# Side-chain requirements of a minibinder against acyl-CoA-binding protein

The target was a bacterial acyl-CoA-binding protein.

Target sequence: MSDLKHAFEQAKGDVQSLPDRPDNDTLLRLYALYKQGAEGDVSGPKPGFFDFVGTAKYEAWEKVKGLSQDEAMQKYVDLVQKLRG

Starting binder sequence: SIPRALRILEELAKDPDPEIARITRRIIRMLRRALRRARRAGARPERPLKAEEHWLLDDSEITEEQLQTEEYVLAQMEMAIMNVRALARAKQ

The two are predicted to dock like this:
Amino acid sequence: MSDLKHAFEQAKGDVQSLPDRPDNDTLLRLYALYKQGAEGDVSGPKPGFFDFVGTAKYEAWEKVKGLSQDEAMQKYVDLVQKLRG
Amino acid sequence: SIPRALRILEELAKDPDPEIARITRRIIRMLRRALRRARRAGARPERPLKAEEHWLLDDSEITEEQLQTEEYVLAQMEMAIMNVRALARAKQ
Repeated sequence: MSDLKHAFEQAKGDVQSLPDRPDNDTLLRLYALYKQGAEGDVSGPKPGFFDFVGTAKYEAWEKVKGLSQDEAMQKYVDLVQKLRG
Repeated sequence: SIPRALRILEELAKDPDPEIARITRRIIRMLRRALRRARRAGARPERPLKAEEHWLLDDSEITEEQLQTEEYVLAQMEMAIMNVRALARAKQ
């Protein structure tokens, strides 16, 4: 899986140079797939409701719970490639 | 934009579900206070946070300085809109 892991790290860098800023739903999906690929299933205490950015991020990560790290890495790479066009 | 996000929040504060309306009014008060603080702190020349201000993209450090920016307040407003809409859908 070294090729997938290298592609995953490359995709993380490529996000910083996307031609257009993705909408917030796409940014949250990028976040969720990155966390699932890097760390696995959602963990840690859920943020309070009034931490709106934190809550949105936690809930996005929770929605991909159950994907293996390799599946999430591949989906992350695919999404970044799609956004690069 | 901040004016557009506030307009959307004000419409959400008119939700027929009184729980949604009340929590949204609370959110608006909190976010208007945060906006006033950010405007005081941002009296310096603005340097817009660029592609690296991706607090939606990773958990890397949000500094105290970044927490006091209008850009972060806008991100909070946009996420609050999403969170209120999700709460309203979950109650159906």

Every structure and binding outcome described here was predicted by computation rather than measured.

## Helix 3, its following loop and helix 2

Modeling suggested that the Leu56Arg mutation cost the starting binder much of its affinity. Leu56, in helix 3, had rested against target Asn24 and Leu27, whereas the mutant could not be placed reliably on the target. A charged group was probably ill suited to this partly nonpolar site, and leucine was retained.

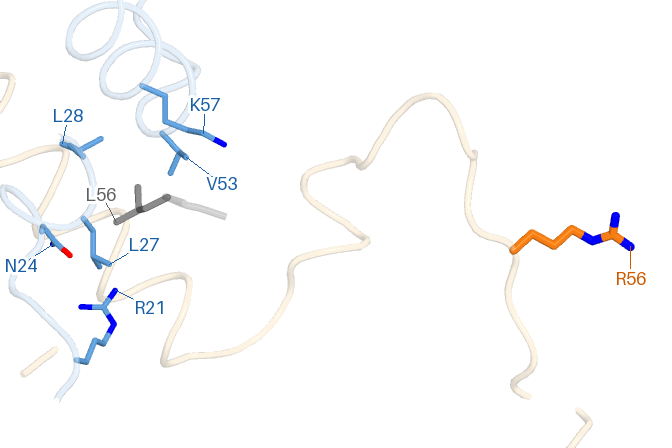
Leu56Arg laid onto the earlier pose, with the old side chain in gray, the new one in orange and target residues, including Asn24 and Leu27, in blue. These views use one predicted model apiece and draw its polar contacts as dashes; the description keeps to bonds found in a majority of the models.

For His54Tyr, predicted binding improved greatly, and this mutant became the best design so far. His54 had made no stable contact, but Tyr54 formed a backbone hydrogen bond to target Lys57, and the binder shifted its pose. Binder Leu57 replaced Trp55 as another backbone partner of that lysine, while binder Leu56 took over from Leu57 against target Leu30. The tyrosine may therefore have acted indirectly, by reseating this segment.

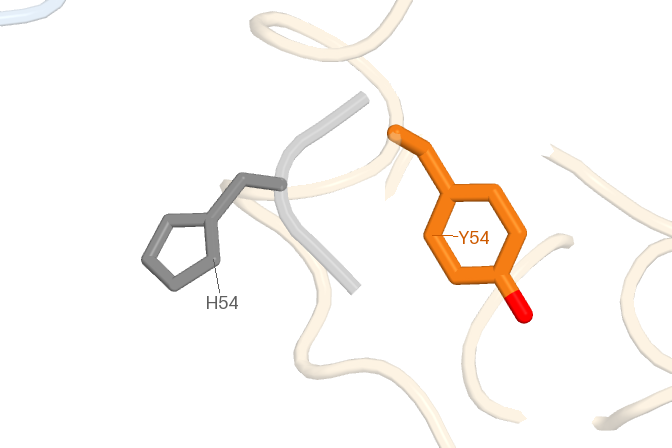
His54Tyr, with the old binder laid onto the new pose and no target residue near enough to draw.

The Ile27Phe mutant was expected to bind about as well as the best design so far and was not kept. In helix 2, Ile27 had touched target Phe52, and the larger ring also reached Phe49 and Phe50. Wider coverage of this aromatic patch brought no evident advantage.

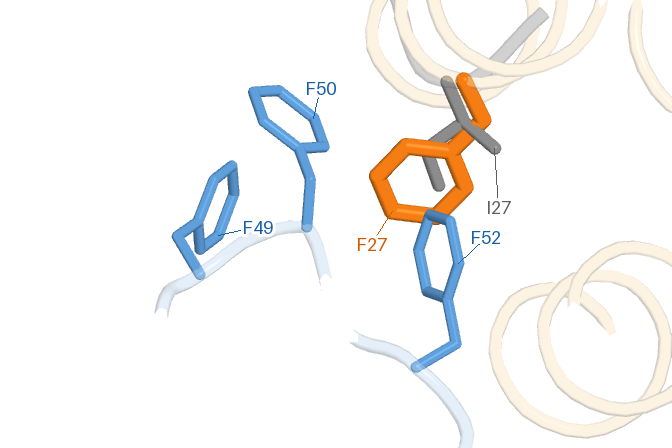
Ile27Phe beside target Phe49, Phe50 and Phe52.

The modeled interaction suffered severely with Trp55Asp, which was discarded. The tryptophan had lain against target Asn24, Leu27 and Val53, and no dependable binding mode emerged for the mutant. A short, charged side chain presumably could not cover this largely hydrophobic surface.

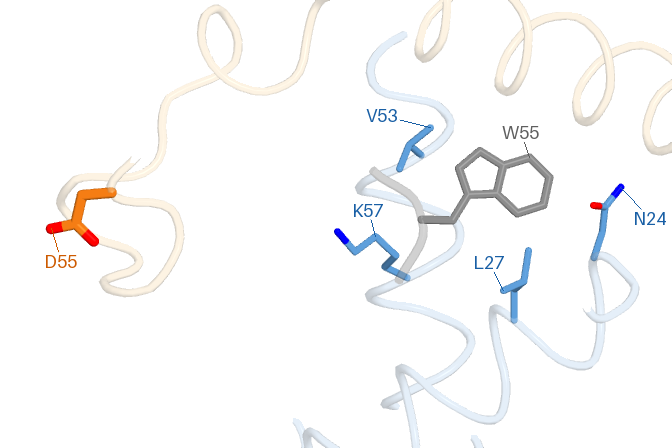
Trp55Asp superimposed on the earlier pose, with target Asn24, Leu27, Val53 and Lys57.

Upon the Tyr54Ser mutation, the binder was predicted to lose much of its affinity, so tyrosine stayed. The mutant had no well-defined position on the target. Tyrosine's only steady contact, the bond to target Lys57, used backbone atoms that serine also has, which suggested that the ring helped to hold the local structure.

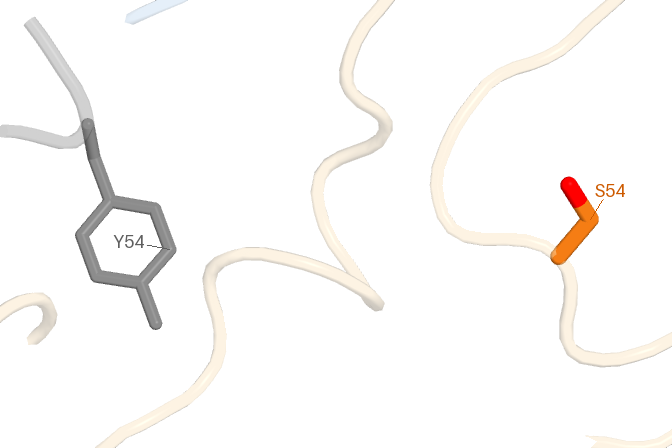
Tyr54Ser laid onto the earlier pose, with no target residue close enough to show.

With Asp58Leu, computed binding was far weaker than in the best design so far, and the mutation was dropped. Asp58, in the loop after helix 3, had formed a salt bridge with target Lys35 while lying near the like-charged Glu39. Leucine instead settled against target Leu30 and Tyr31, and salt bridges from binder Glu52 to target Arg21 and from binder Asp59 to target Lys57 disappeared. It may have drawn the loop into a poorer arrangement that new contacts from helix 5 did not offset.

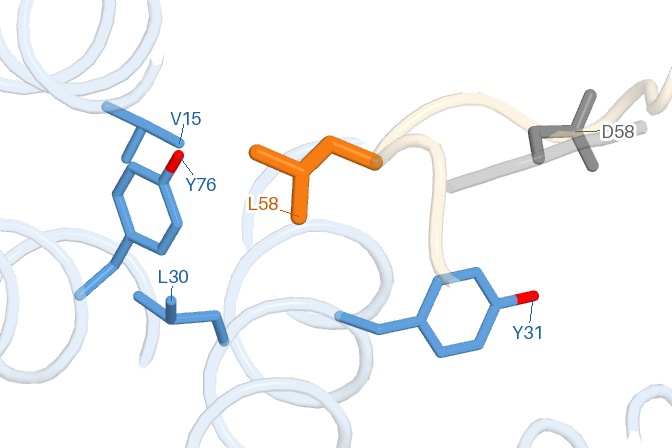
Asp58Leu, with the old binder laid onto the new pose, near target Val15, Leu30, Tyr31 and Tyr76.

The Met30His mutant was predicted to bind more tightly than the best design so far and was carried forward. Both side chains met target Phe50 from helix 2, and binder Arg26 lost its contact with that ring. Histidine can pair favorably with aromatic groups, although the contacts alone did not explain the gain.

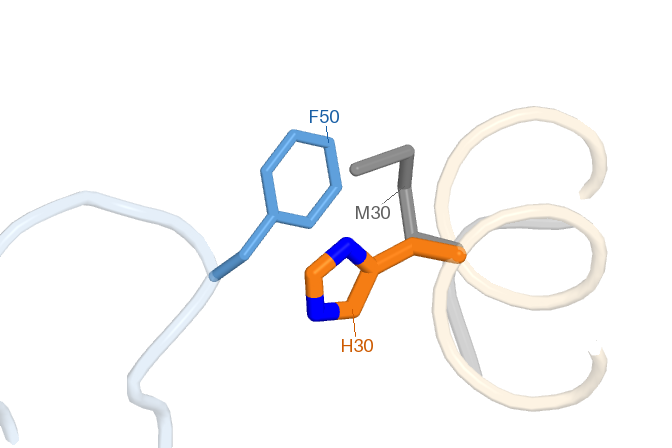
Met30His next to target Phe50.

The predicted interaction benefited from Trp55Leu, which was also adopted. Leucine preserved the packing against target Asn24, Leu27 and Val53. Binder Glu52 gained contact with target Leu27, and binder Glu78 formed polar interactions with target Arg21 and Asn24, while some other helix 5 contacts lapsed. Together with the aspartate result, this implied that the site suited a hydrophobic residue, with a compact one perhaps fitting more easily.

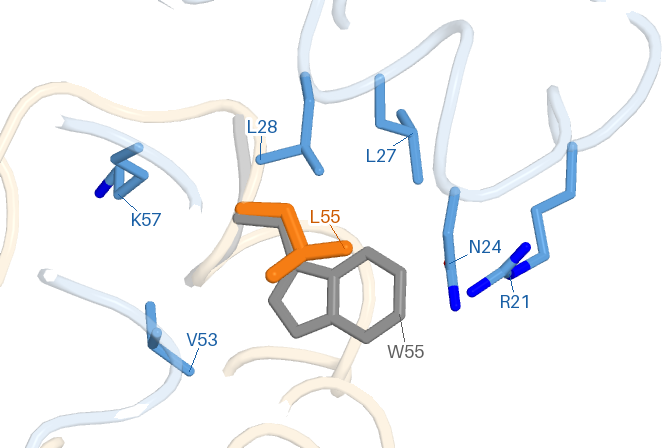
Trp55Leu among target residues including Asn24, Leu27 and Val53.

Modeling indicated that the binder retained its affinity upon the Ile23Leu mutation, which was not taken further. Either isomer lay against target Phe49 from helix 2, although binder Asn83 lost contact with target Phe52 in the mutant. Side-chain branching seemed to matter little here.

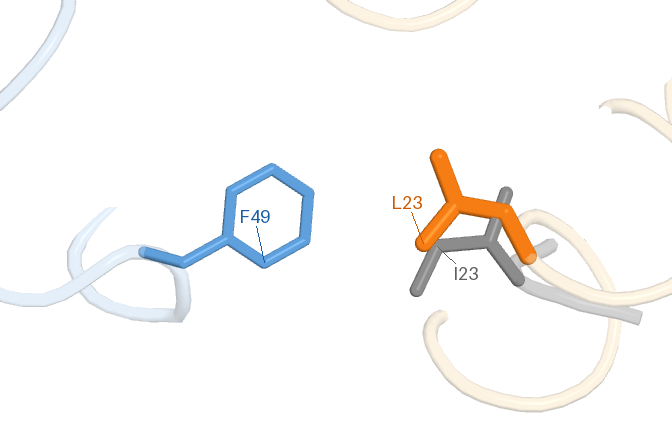
Ile23Leu beside target Phe49.

## Helix 4 and the charged contacts

For Gln68Met, predicted binding was essentially unchanged, and glutamine remained. Neither residue at this helix 4 position engaged the target consistently, in keeping with the neutral result.

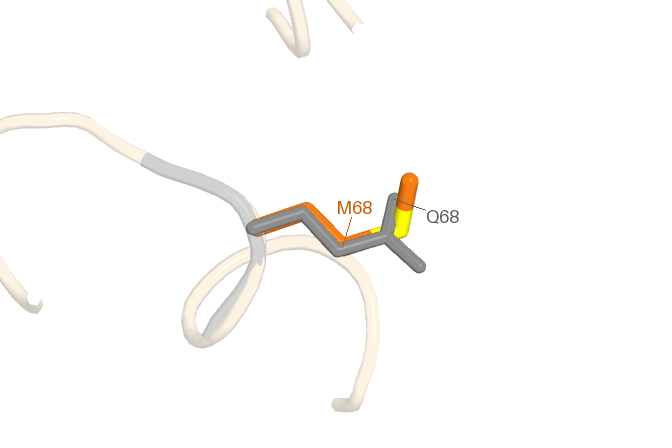
Gln68Met, with no target residue within drawing range.

The Glu52Tyr mutant was expected to bind about as tightly as the best design so far and was set aside. Glu52, in helix 3, had packed against target Arg21 and Leu27 and formed a salt bridge with the arginine. Tyrosine kept only the packing, so the charge pair was apparently dispensable or compensated by the ring.

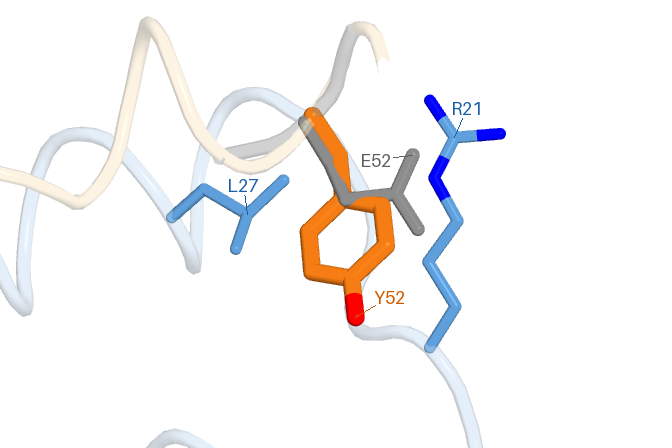
Glu52Tyr with target Arg21 and Leu27.

The computed interaction was largely unaffected by Glu78Arg, which was not adopted. This charge reversal in helix 5 removed a salt bridge to target Arg21 and a hydrogen bond to target Asn24, leaving the new arginine without a stable partner. Binder Glu52 also lost its salt bridge amid other contact changes. These polar interactions probably contributed little net stability, as is common where water competes for them.

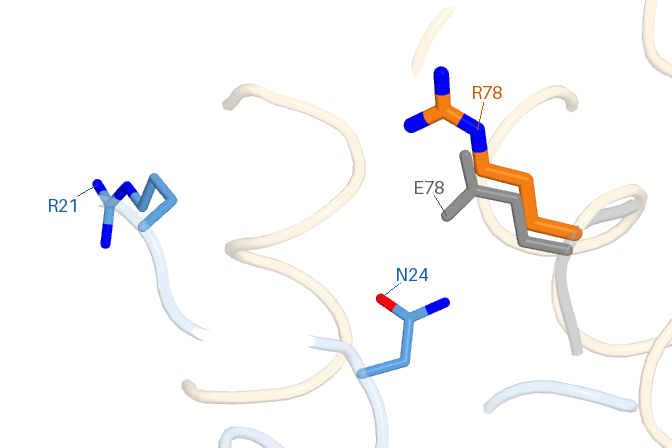
Glu78Arg with target Arg21 and Asn24.

Upon the Asp58Ala mutation, the binder kept roughly the same modeled affinity, and aspartate was left in place. Alanine gave up the salt bridge to target Lys35 and only grazed target Tyr31, Lys35 and Lys57. Relief of repulsion from target Glu39 may have balanced the loss. The earlier penalty for leucine thus seemed to reflect its hydrophobic bulk more than the missing charge.

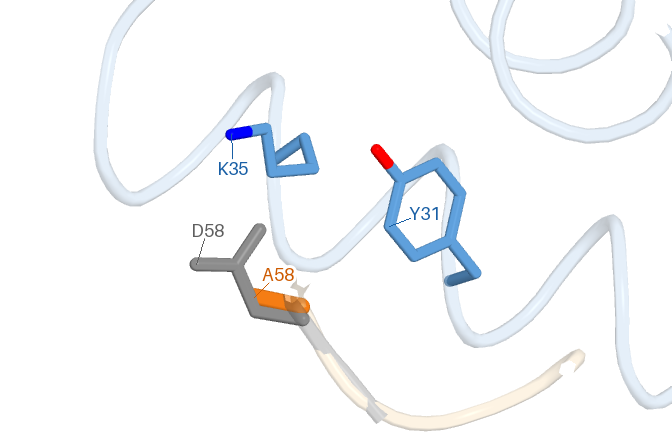
Asp58Ala near target Tyr31 and Lys35.

## The helix 3 backbone and helix 5

With Tyr54Asn, predicted binding weakened sharply relative to the best design so far, and the mutation was rejected. The backbone hydrogen bond to target Lys57 survived, but binder Leu55 parted from target Val53, and binder Glu52 and Glu78 lost their salt bridges to target Arg21. The backbone bond alone was therefore insufficient. Since histidine, serine and asparagine all fared far worse, tyrosine's larger ring may have supported the binder's conformation, although no direct contact established this.

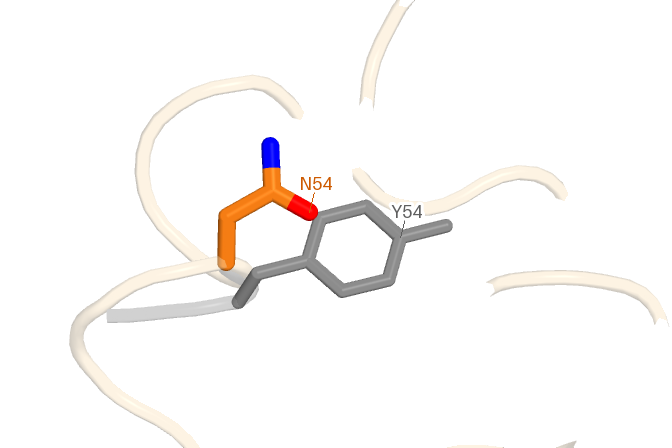
Tyr54Asn, with no target residue near enough to appear.

The Asn83Tyr mutant was predicted to bind about as well as the best design so far and was not retained. Asn83, in helix 5, had touched target Phe52, and tyrosine extended to Phe49 as well. Binder Gln76 gained contacts with target Asp51, but binder Leu31 lost its contact with target Phe52, so the changes may have canceled out.

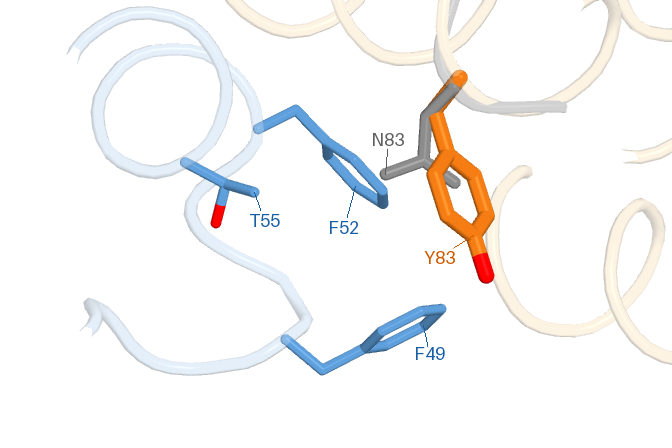
Asn83Tyr beside target Phe49, Phe52 and Thr55.

The modeled interaction was scarcely altered by Glu78Asp, and glutamate was kept. The shorter acid lost the salt bridge to target Arg21 and merely brushed target Asn24, while binder Leu55 exchanged contact with target Val53 for Leu28. As with arginine, the polar bonds at this position appeared expendable.

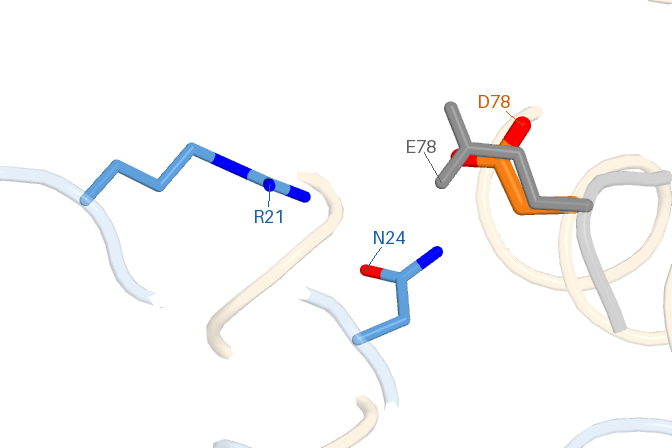
Glu78Asp with target Arg21 and Asn24.

## The complete interface

The best design overall was Met30His/His54Tyr/Trp55Leu, which was predicted to bind far better than the starting design and had a confidently modeled interface.

Final binder sequence: SIPRALRILEELAKDPDPEIARITRRIIRHLRRALRRARRAGARPERPLKAEEYLLLDDSEITEEQLQTEEYVLAQMEMAIMNVRALARAKQ

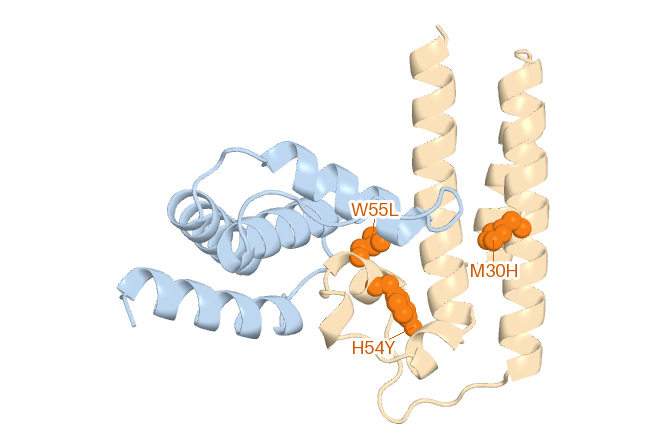
The final complex, with the target in pale blue, the binder in pale orange and the side chains that differ from the start as orange spheres.

The predictions favored a binder anchored through positions 54 to 56 of helix 3. Tyrosine was preferred at 54, whose backbone, like that of binder Leu57, bonded to target Lys57. Leucine was the best residue tried at 55, against target Asn24, Leu27 and Val53, and at 56, against target Val15, Leu27 and Leu30. A second surface, comprising binder Ile23, Ile27, His30 and Leu31 together with Met79, Ala80 and Asn83, covered target Phe49, Phe50 and Phe52. There, histidine was favored over methionine at 30, whereas aromatic rings at 27 or 83 added no clear benefit.

The predictions disfavored aspartate at binder position 55, arginine at 56, smaller polar residues at 54 and a bulky hydrophobic residue such as leucine at 58. They tolerated the loss of salt bridges from positions 52, 58 and 78, suggesting that this target rewarded well-seated hydrophobic packing more than those charge pairs.